# Shaping a minibinder for a Nitratiruptor GGDEF domain-containing protein

Let's begin with our starting design, an 80-residue helical minibinder that rests its third and fourth helices against a GGDEF domain-containing protein from an unclassified Nitratiruptor. Nothing here is measured in a lab: every structure and every outcome is computed.

Target sequence: MNSENFFQHVKASLEKEVKRFECIGSRYNMSYCILLIYHESQDDVSHLVLSNIRCADSFMKIDEHHYAVVFFSNREDSYSILSNKLMYSIESESKGKTSIGAACSNFEDNVVLAAVQNLLEAKSLDYNIIID

Starting binder: MSEIEKVVDRLEAILNSENIDDPAGQAELKRLSERLMELVEEDLPEYAERLKELGGLNDDPKAYAKFAMRFMKRVLDQEQ

Modelled complex:
């Protein structure tokens, strides 16, 4: 799947949740973040993602190798902390490369696009996690 | 130091300037973005293809330049 088709796939998958987080965030002056997770193996690691997030956080399995978490940021470093927890949890239980791309609404106008770009860059460069 | 590093630094400067929305600022942004691609195509062709693909997702010149500057900073960090 090329990068444009992948972006549209992710955008469509997250559309409802992103609109909800934008609405709530605008109303209460809160930033939200998107973490996009790639895991190379055929293992479904949804349970590992779910065990590391809170009930208010939104989770979605996008396809066989991709997962998303949408959450309100309560600290500047909260997305970095969560990304590292997820990386460790997944790679402790399942063999294969894991890559994470993240973006937050306080730094980016198009959060989904930025998260996709960061994930695809992490996959192509010698980085496991990219957050802008 | 390198020509790519110089262009990246200048892109960062214009992206943070008060002049960015002026016609002259927009022209300089486009000139620097095009120059960066030329240099990357010549010196780092494997990264030029990624820059075109991922940068091309942005249809706004300012958004493209911001992505390209950040991407190349990370590439240059890996080069040592």
């Amino acid at each position: 799947m090329n990068s444009e088709n992948f972006f549209q796939h992710v955008k469509a998958s997250l559309e409802k949740e992103v609109k909800r987080f934008e609405c709530i965030g605008s109303r209460y002056n809160m930033s939200y973040c998107i973490l996009l997770i790639y895991h190379e193996s055929q293992d479904d690691v949804s349970h590992l993602v779910l065990s590391n997030i809170r009930c208010a956080d939104s989770f979605m399995k996008i396809d066989e190798h991709h997962y998303a978490v949408v959450f309100f940021s309560n600290r500047e470093d909260s997305y970095s902390i969560l990304s590292n927890k997820l990386m460790y949890s997944i790679e402790s239980e399942s063999k294969g490369k894991t890559s994470i791309g993240a973006a937050c609404s306080n730094f980016e106008d198009n959060v989904v696009l930025a998260a996709v770009q960061n994930l695809l860059e992490a996959k192509s460069l010698d980085y496991n996690i990219i957050i802008d | 130091m390198s020509e790519i590093e110089k262009v990246v630094d200048r892109l960062e400067a214009i992206l943070n300037s008060e002049n960015i929305d002026d016609p002259a600022g927009q022209a300089e942004l486009k000139r620097l973005s095009e120059r960066l691609m030329e240099l990357v195509e010549e010196d780092l062709p494997e990264y030029a293809e990624r820059l075109k693909e991922l940068g091309g997702l942005n249809d706004d010149p300012k958004a493209y330049a911001k992505f390209a500057m950040r991407f190349m900073k990370r590439v240059l960090d890996q080069e040592q």

Follow the binder's helix 3 first. Y47 lies against the target's L125 and R50 against its S124, while E53 hydrogen-bonds to its S3. L54 touches target L120 and E121 and makes a backbone hydrogen bond to Q117. L57 reaches target S3, E4 and L113.

On helix 4, F67 rests on the target's Q117, F71 on its E121 and L125, and V75 on its L125. R70 forms salt bridges with target E108 and D132, and R74 with target E121 and D132.

Each candidate adds mutations to the running best and is compared with it.

## 1. Candidate F67A

We first try F67A, and it is predicted to weaken binding severely. In the starting design, this helix 4 phenylalanine lies against the target's Q117. With only alanine's methyl group there, the model cannot place the binder with confidence. The broad ring presumably fills space that a small side chain leaves empty.

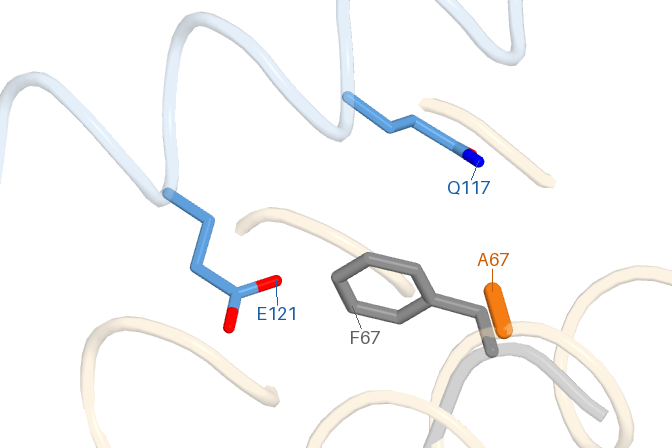
F67A beside target Q117 and E121, with the old side chain in gray, the new one in orange and target residues in blue. Only one of the repeated predictions is pictured each time, with dashes for its possible hydrogen bonds; the text follows the consensus of the predictions, so the two can differ.

## 2. Candidate I14V

With I14V, the modelled interface deteriorates. The isoleucine belongs to helix 1 and has no consistent contact with the target, yet trimming it by one carbon leaves the binding arrangement uncertain. The contacts don't explain this, though a disturbance of the binder's own packing is possible.

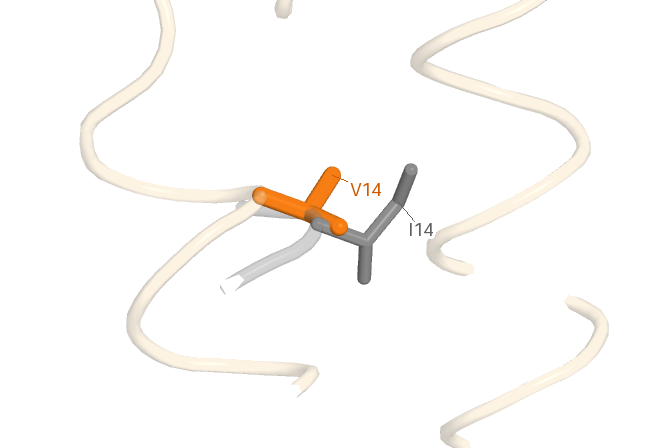
I14V, with no target residue close enough to draw.

## 3. Candidate E79L

E79L is predicted to be neutral. Neither glutamate nor leucine engages the target from this spot at the end of helix 4. Elsewhere, the binder's R70 trades its salt bridge with target D132 for a hydrogen bond to that residue's backbone. Y47 lets go of target L125, and R74 of target Y127. These shifts bring no net benefit, so we keep the starting design.

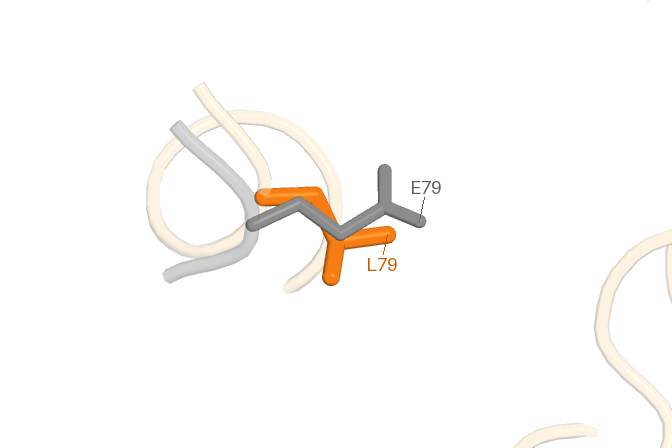
E79L, with no target residue within drawing range.

## 4. Candidate I20V/F67A

The pair I20V/F67A is far less likely to bind, by the model. I20 sits in a binder loop with no regular target contact, while F67A again takes the ring away from the target's Q117. No reliable complex emerges. F67A does comparable damage alone, so we learn little about valine at 20, except that it offers no rescue.

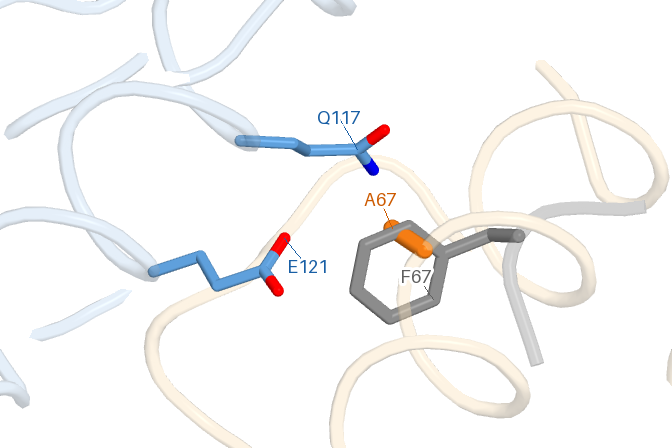
F67A, shown with target Q117 and E121.

## 5. Candidate L54F/R74E

Next comes L54F/R74E, which is predicted to be strongly deleterious. The binder's L54 normally nestles against target L120 and E121, and phenylalanine may be too bulky there. R74 bridges to the target's E121 and D132, so a glutamate would put negative charge beside two acids. The model finds no convincing placement, and either mutation could be responsible.

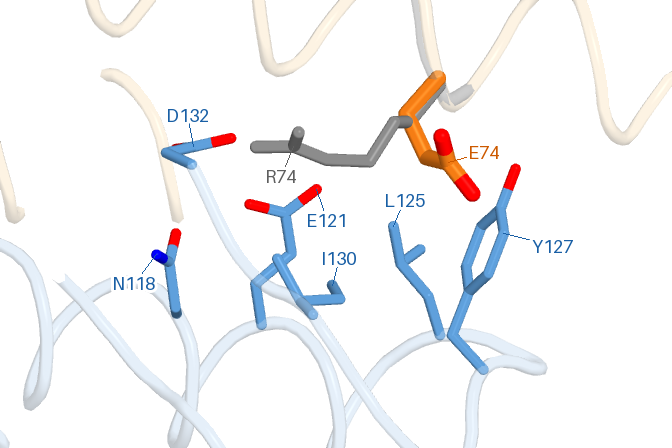
R74E laid onto the earlier design's pose, among target N118, E121, L125, Y127, I130 and D132.

## 6. Candidate E53S/R74W

For E53S/R74W, the modelled interface deteriorates sharply. E53, on helix 3, hydrogen-bonds to the target's S3, including its backbone, and a short serine may not reach. Tryptophan at 74 could in principle cover target Y127 and I130, as arginine does, but it has no charge for the salt bridges. The docking becomes uncertain, and we cannot separate the two effects.

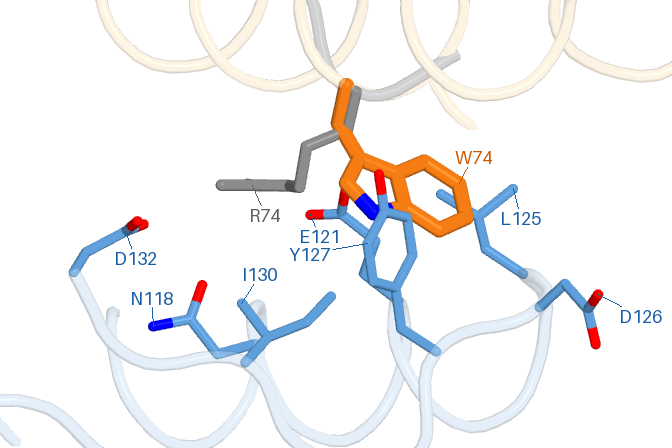
R74W superimposed on the earlier design's pose, with target N118, E121, L125, D126, Y127, I130 and D132.

## 7. Candidate R50H/N58H

R50H/N58H is predicted to bind much more weakly. Beforehand, R50 leans on the target's S124, and N58, in the loop after helix 3, only grazes target L113 and Q117. Afterwards, there is no trustworthy arrangement to inspect. A rigid histidine ring might fit poorly at either site.

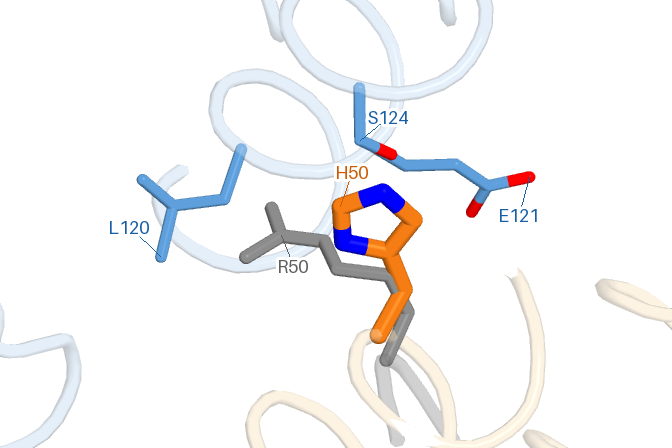
R50H near target L120, E121 and S124.

## 8. Candidate N58R

Now take N58R alone: it is predicted to weaken binding greatly. The asparagine's light touch on target L113 and Q117 gives way to a complex the model cannot settle. A long, charged side chain plausibly has too little room here. Notice that even a position with little contact can be selective.

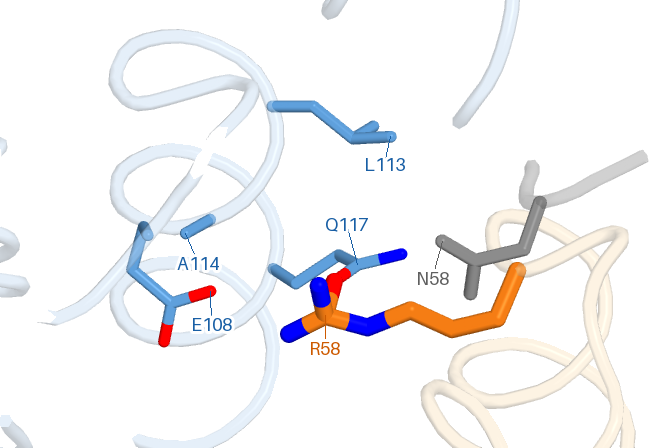
N58R with target E108, L113, A114 and Q117.

## 9. Candidate Y47W/R74V

By the model, Y47W/R74V is much less likely to bind. Tryptophan enlarges the helix 3 ring that meets the target's L125. Valine has neither the reach nor the charge of R74 for target E121 and D132. Again, the binder has no dependable position. Acidic, aromatic and small nonpolar replacements at 74 all accompany heavy predicted losses, which suggests the arginine matters, although each comes with a second mutation.

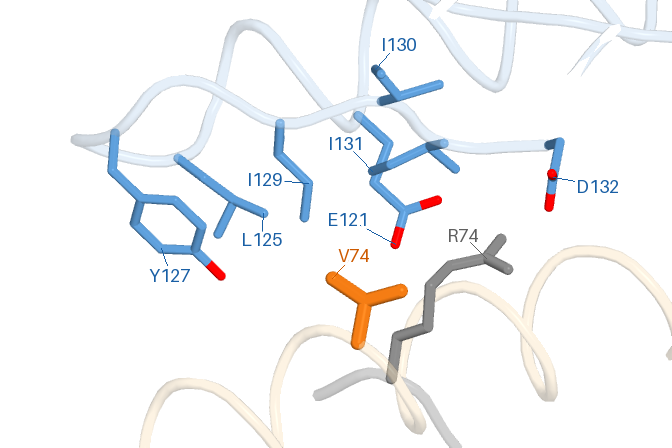
R74V alongside target E121, L125, Y127, I129, I130, I131 and D132.

## 10. Candidate Y47F/L54K

Y47F/L54K is predicted to be highly deleterious. Phenylalanine keeps a ring to offer the target's L125 and drops only the hydroxyl. Lysine is the more drastic change, bringing charge where leucine lies against target L120 and E121. You might expect it to pair with that glutamate, but no credible complex forms. Burying its charge may be costly, though Y47F cannot be ruled out.

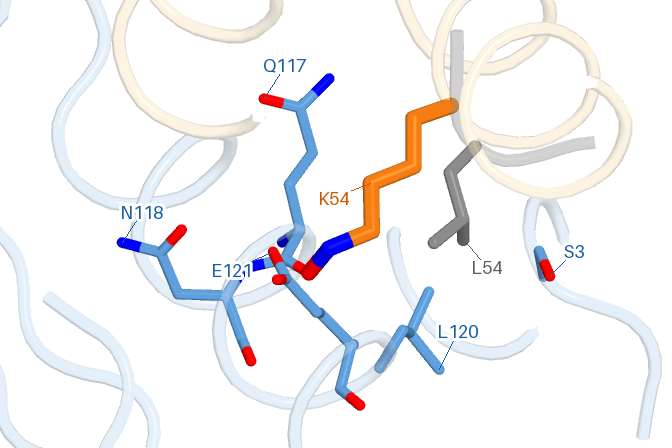
L54K amid target S3, Q117, N118, L120 and E121.

## 11. Candidate R50L/Q78K

With R50L/Q78K, the modelled interface improves greatly. Where R50 meets only the target's S124, leucine reaches both S124 and L125, setting one nonpolar side chain against another. On helix 4, Q78 merely brushes target L125, D126 and Y127. The lysine hydrogen-bonds to the backbone of L125 and lies along Y127, which suits a long carbon chain with a charged tip.

Elsewhere, N58 settles against target L113, while R74 stops packing against target E121 and V75 leaves target L125. Both mutations make chemical sense, but we cannot divide the credit. This pair becomes the running best.

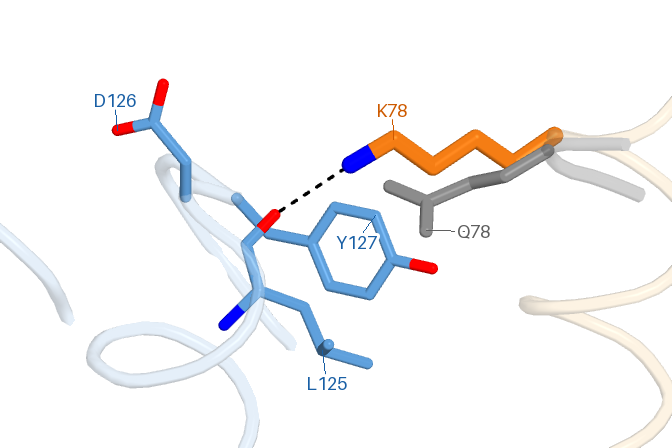
Q78K next to target L125, D126 and Y127.

## 12. Candidate D22E

D22E leaves predicted binding essentially unchanged. It lengthens an acidic side chain in a binder loop, and neither version holds on to the target. With the charge preserved and no contact at stake, that is unsurprising. We do not carry it forward.

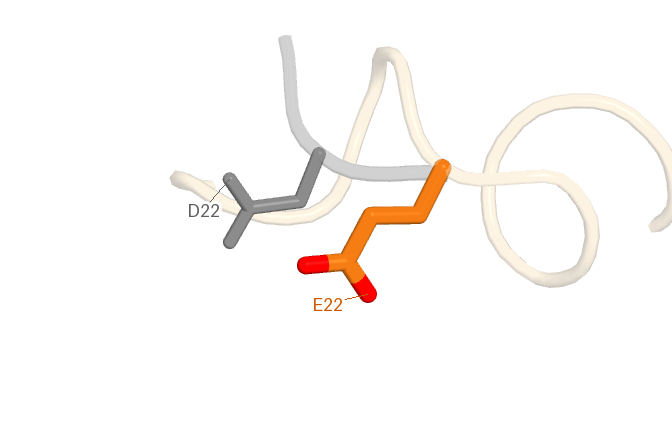
D22E, with no target residue near enough to show.

## 13. Candidate L50M/K66Y

L50M/K66Y is predicted to bind far more weakly. Methionine keeps the target's S124 and picks up L120 and E121, but gives up L125. In the running best, K66 on helix 4 hydrogen-bonds to the backbone of target F107, and tyrosine makes no lasting contact in its place.

The neighbors shift too. E53 bonds to target S3 through its backbone instead. L54 loses target L120 and its hydrogen bond to Q117, though it now leans on Q117, and N58 gains a hydrogen bond to that residue. Losing the L125 contact or the lysine's bond could each be costly, and the new contacts apparently don't compensate.

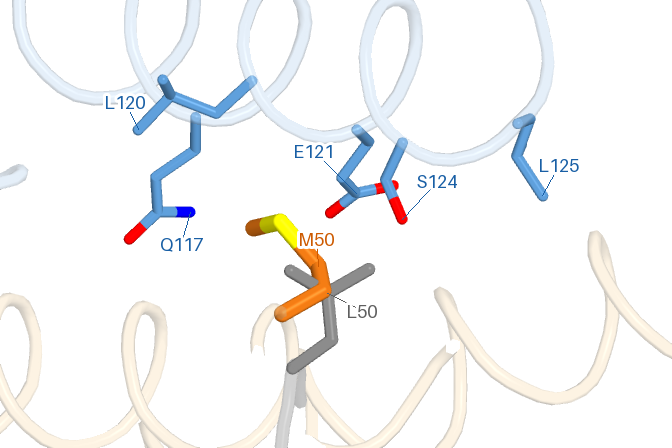
L50M with target Q117, L120, E121, S124 and L125.

## 14. Candidate F67A

We return to F67A, now on the R50L/Q78K background, and the modelled interface deteriorates markedly. This time we can inspect the complex, and alanine hardly reaches the target's Q117. The binder's L50 moves from target S124 and L125 to L120 and E121, Y47 loses target L125, and L57 gains target F7. The ring at 67 therefore seems to help hold helix 3 in position as well.

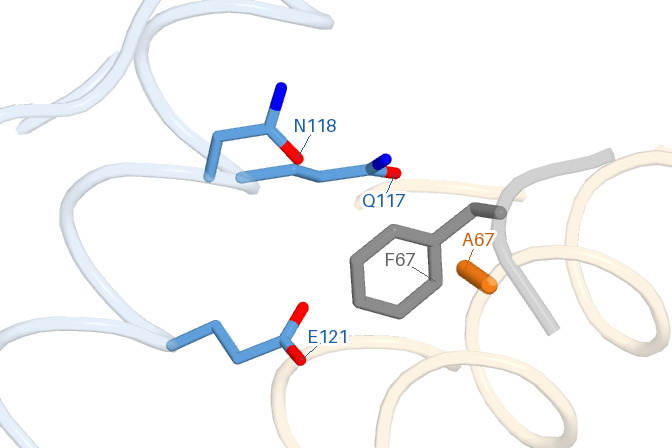
F67A facing target Q117, N118 and E121.

## 15. Candidate F71Q/K78R

The combination F71Q/K78R is predicted to weaken binding drastically. Glutamine puts a polar amide where F71 covers target E121 and L125. Arginine retains the charge of K78 but changes the tip that bonds to the backbone of target L125, beside Y127. The model no longer seats the binder reliably. Losing the ring looks the likelier cause, but neither mutation is tested alone.

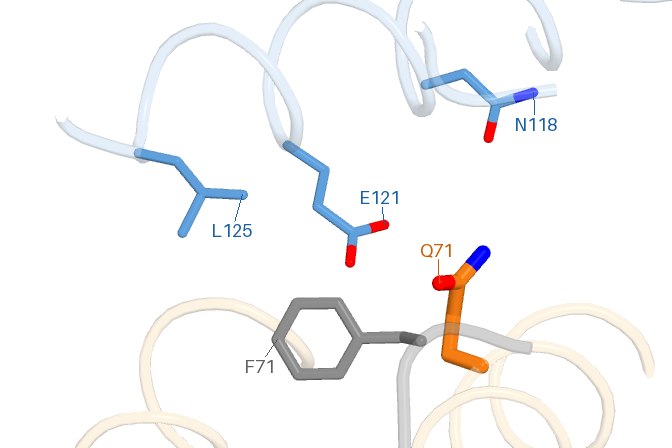
F71Q by target N118, E121 and L125.

## 16. Candidate N58T

N58T is predicted to be beneficial. Both asparagine and threonine touch the target's L113, while the binder's neighboring L57 switches from L113 to target F7. Threonine is compact and carries a methyl group, which may suit a nonpolar neighbor. That reading also fits the poor predictions with the larger arginine and, in a pair, histidine. N58T joins R50L/Q78K in the running best.

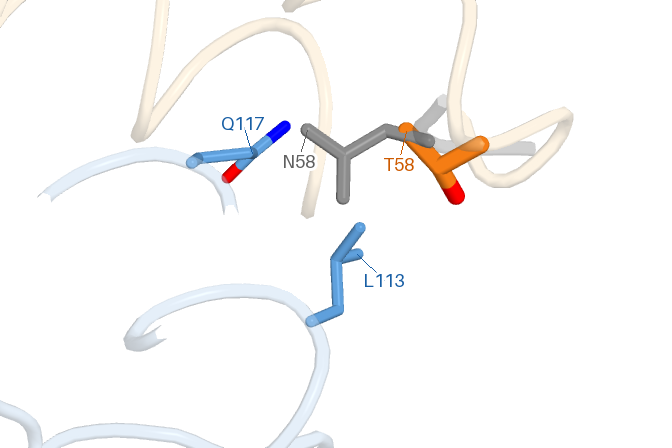
N58T close to target L113 and Q117.

## 17. Candidate R31A/F67A

R31A/F67A is less likely to bind, by the model. Position 31, on helix 2, stays clear of the target with either side chain, and alanine at 67 again only skims the target's Q117. Y47 and L50 both lose target L125, and L54 shifts from target E121 to Q117. L57 regains target L113 and R74 packs against target E121 again, but this is not enough. The predicted loss is milder than in the earlier F67A candidates, though with a different background we cannot credit R31A.

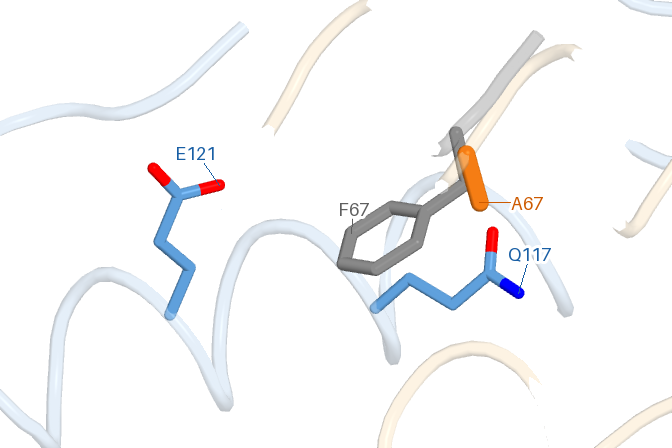
F67A in relation to target Q117 and E121.

## What this target wants from a binder

The best design overall is R50L/N58T/Q78K. It is predicted to bind far more tightly than the start, with a confidently modelled interface.

Final binder: MSEIEKVVDRLEAILNSENIDDPAGQAELKRLSERLMELVEEDLPEYAELLKELGGLTDDPKAYAKFAMRFMKRVLDKEQ

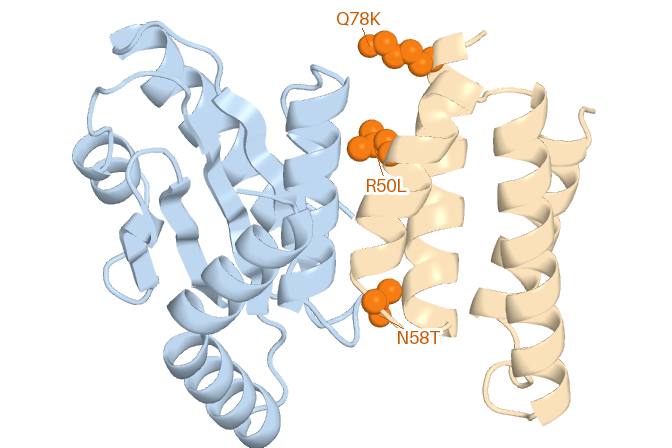
The whole final complex, with the target in pale blue, the binder in pale orange and side chains that differ from the start as orange spheres.

So what should we take away? The predictions favor a largely nonpolar center laid across the target's helix from L113 to L125. The binder's Y47 and L50 cover target L125, L54 meets target L120 and E121, and the rings of F67 and F71 rest on target Q117 and E121, respectively. A compact threonine at 58 suits target L113. Beside it, L57 touches target S3, E4 and F7, and E53 supplies a hydrogen bond to S3.

Around that center, the predictions favor long, positive side chains on helix 4. K62 pairs with target D109, R70 with target E108 and D132, and R74 with target E121 and D132. K66 bonds to the backbone of target F107, and K78 lies along target Y127.

The clearest things to avoid are alanine at binder position 67, arginine at 58 and, away from the interface, valine at 14. Paired mutations also argue, less directly, against replacing R74, putting a ring or a charge at 54, or making 71 polar. The predictions favor keeping the aromatic center and its positive rim, with well-fitting side chains at the edges.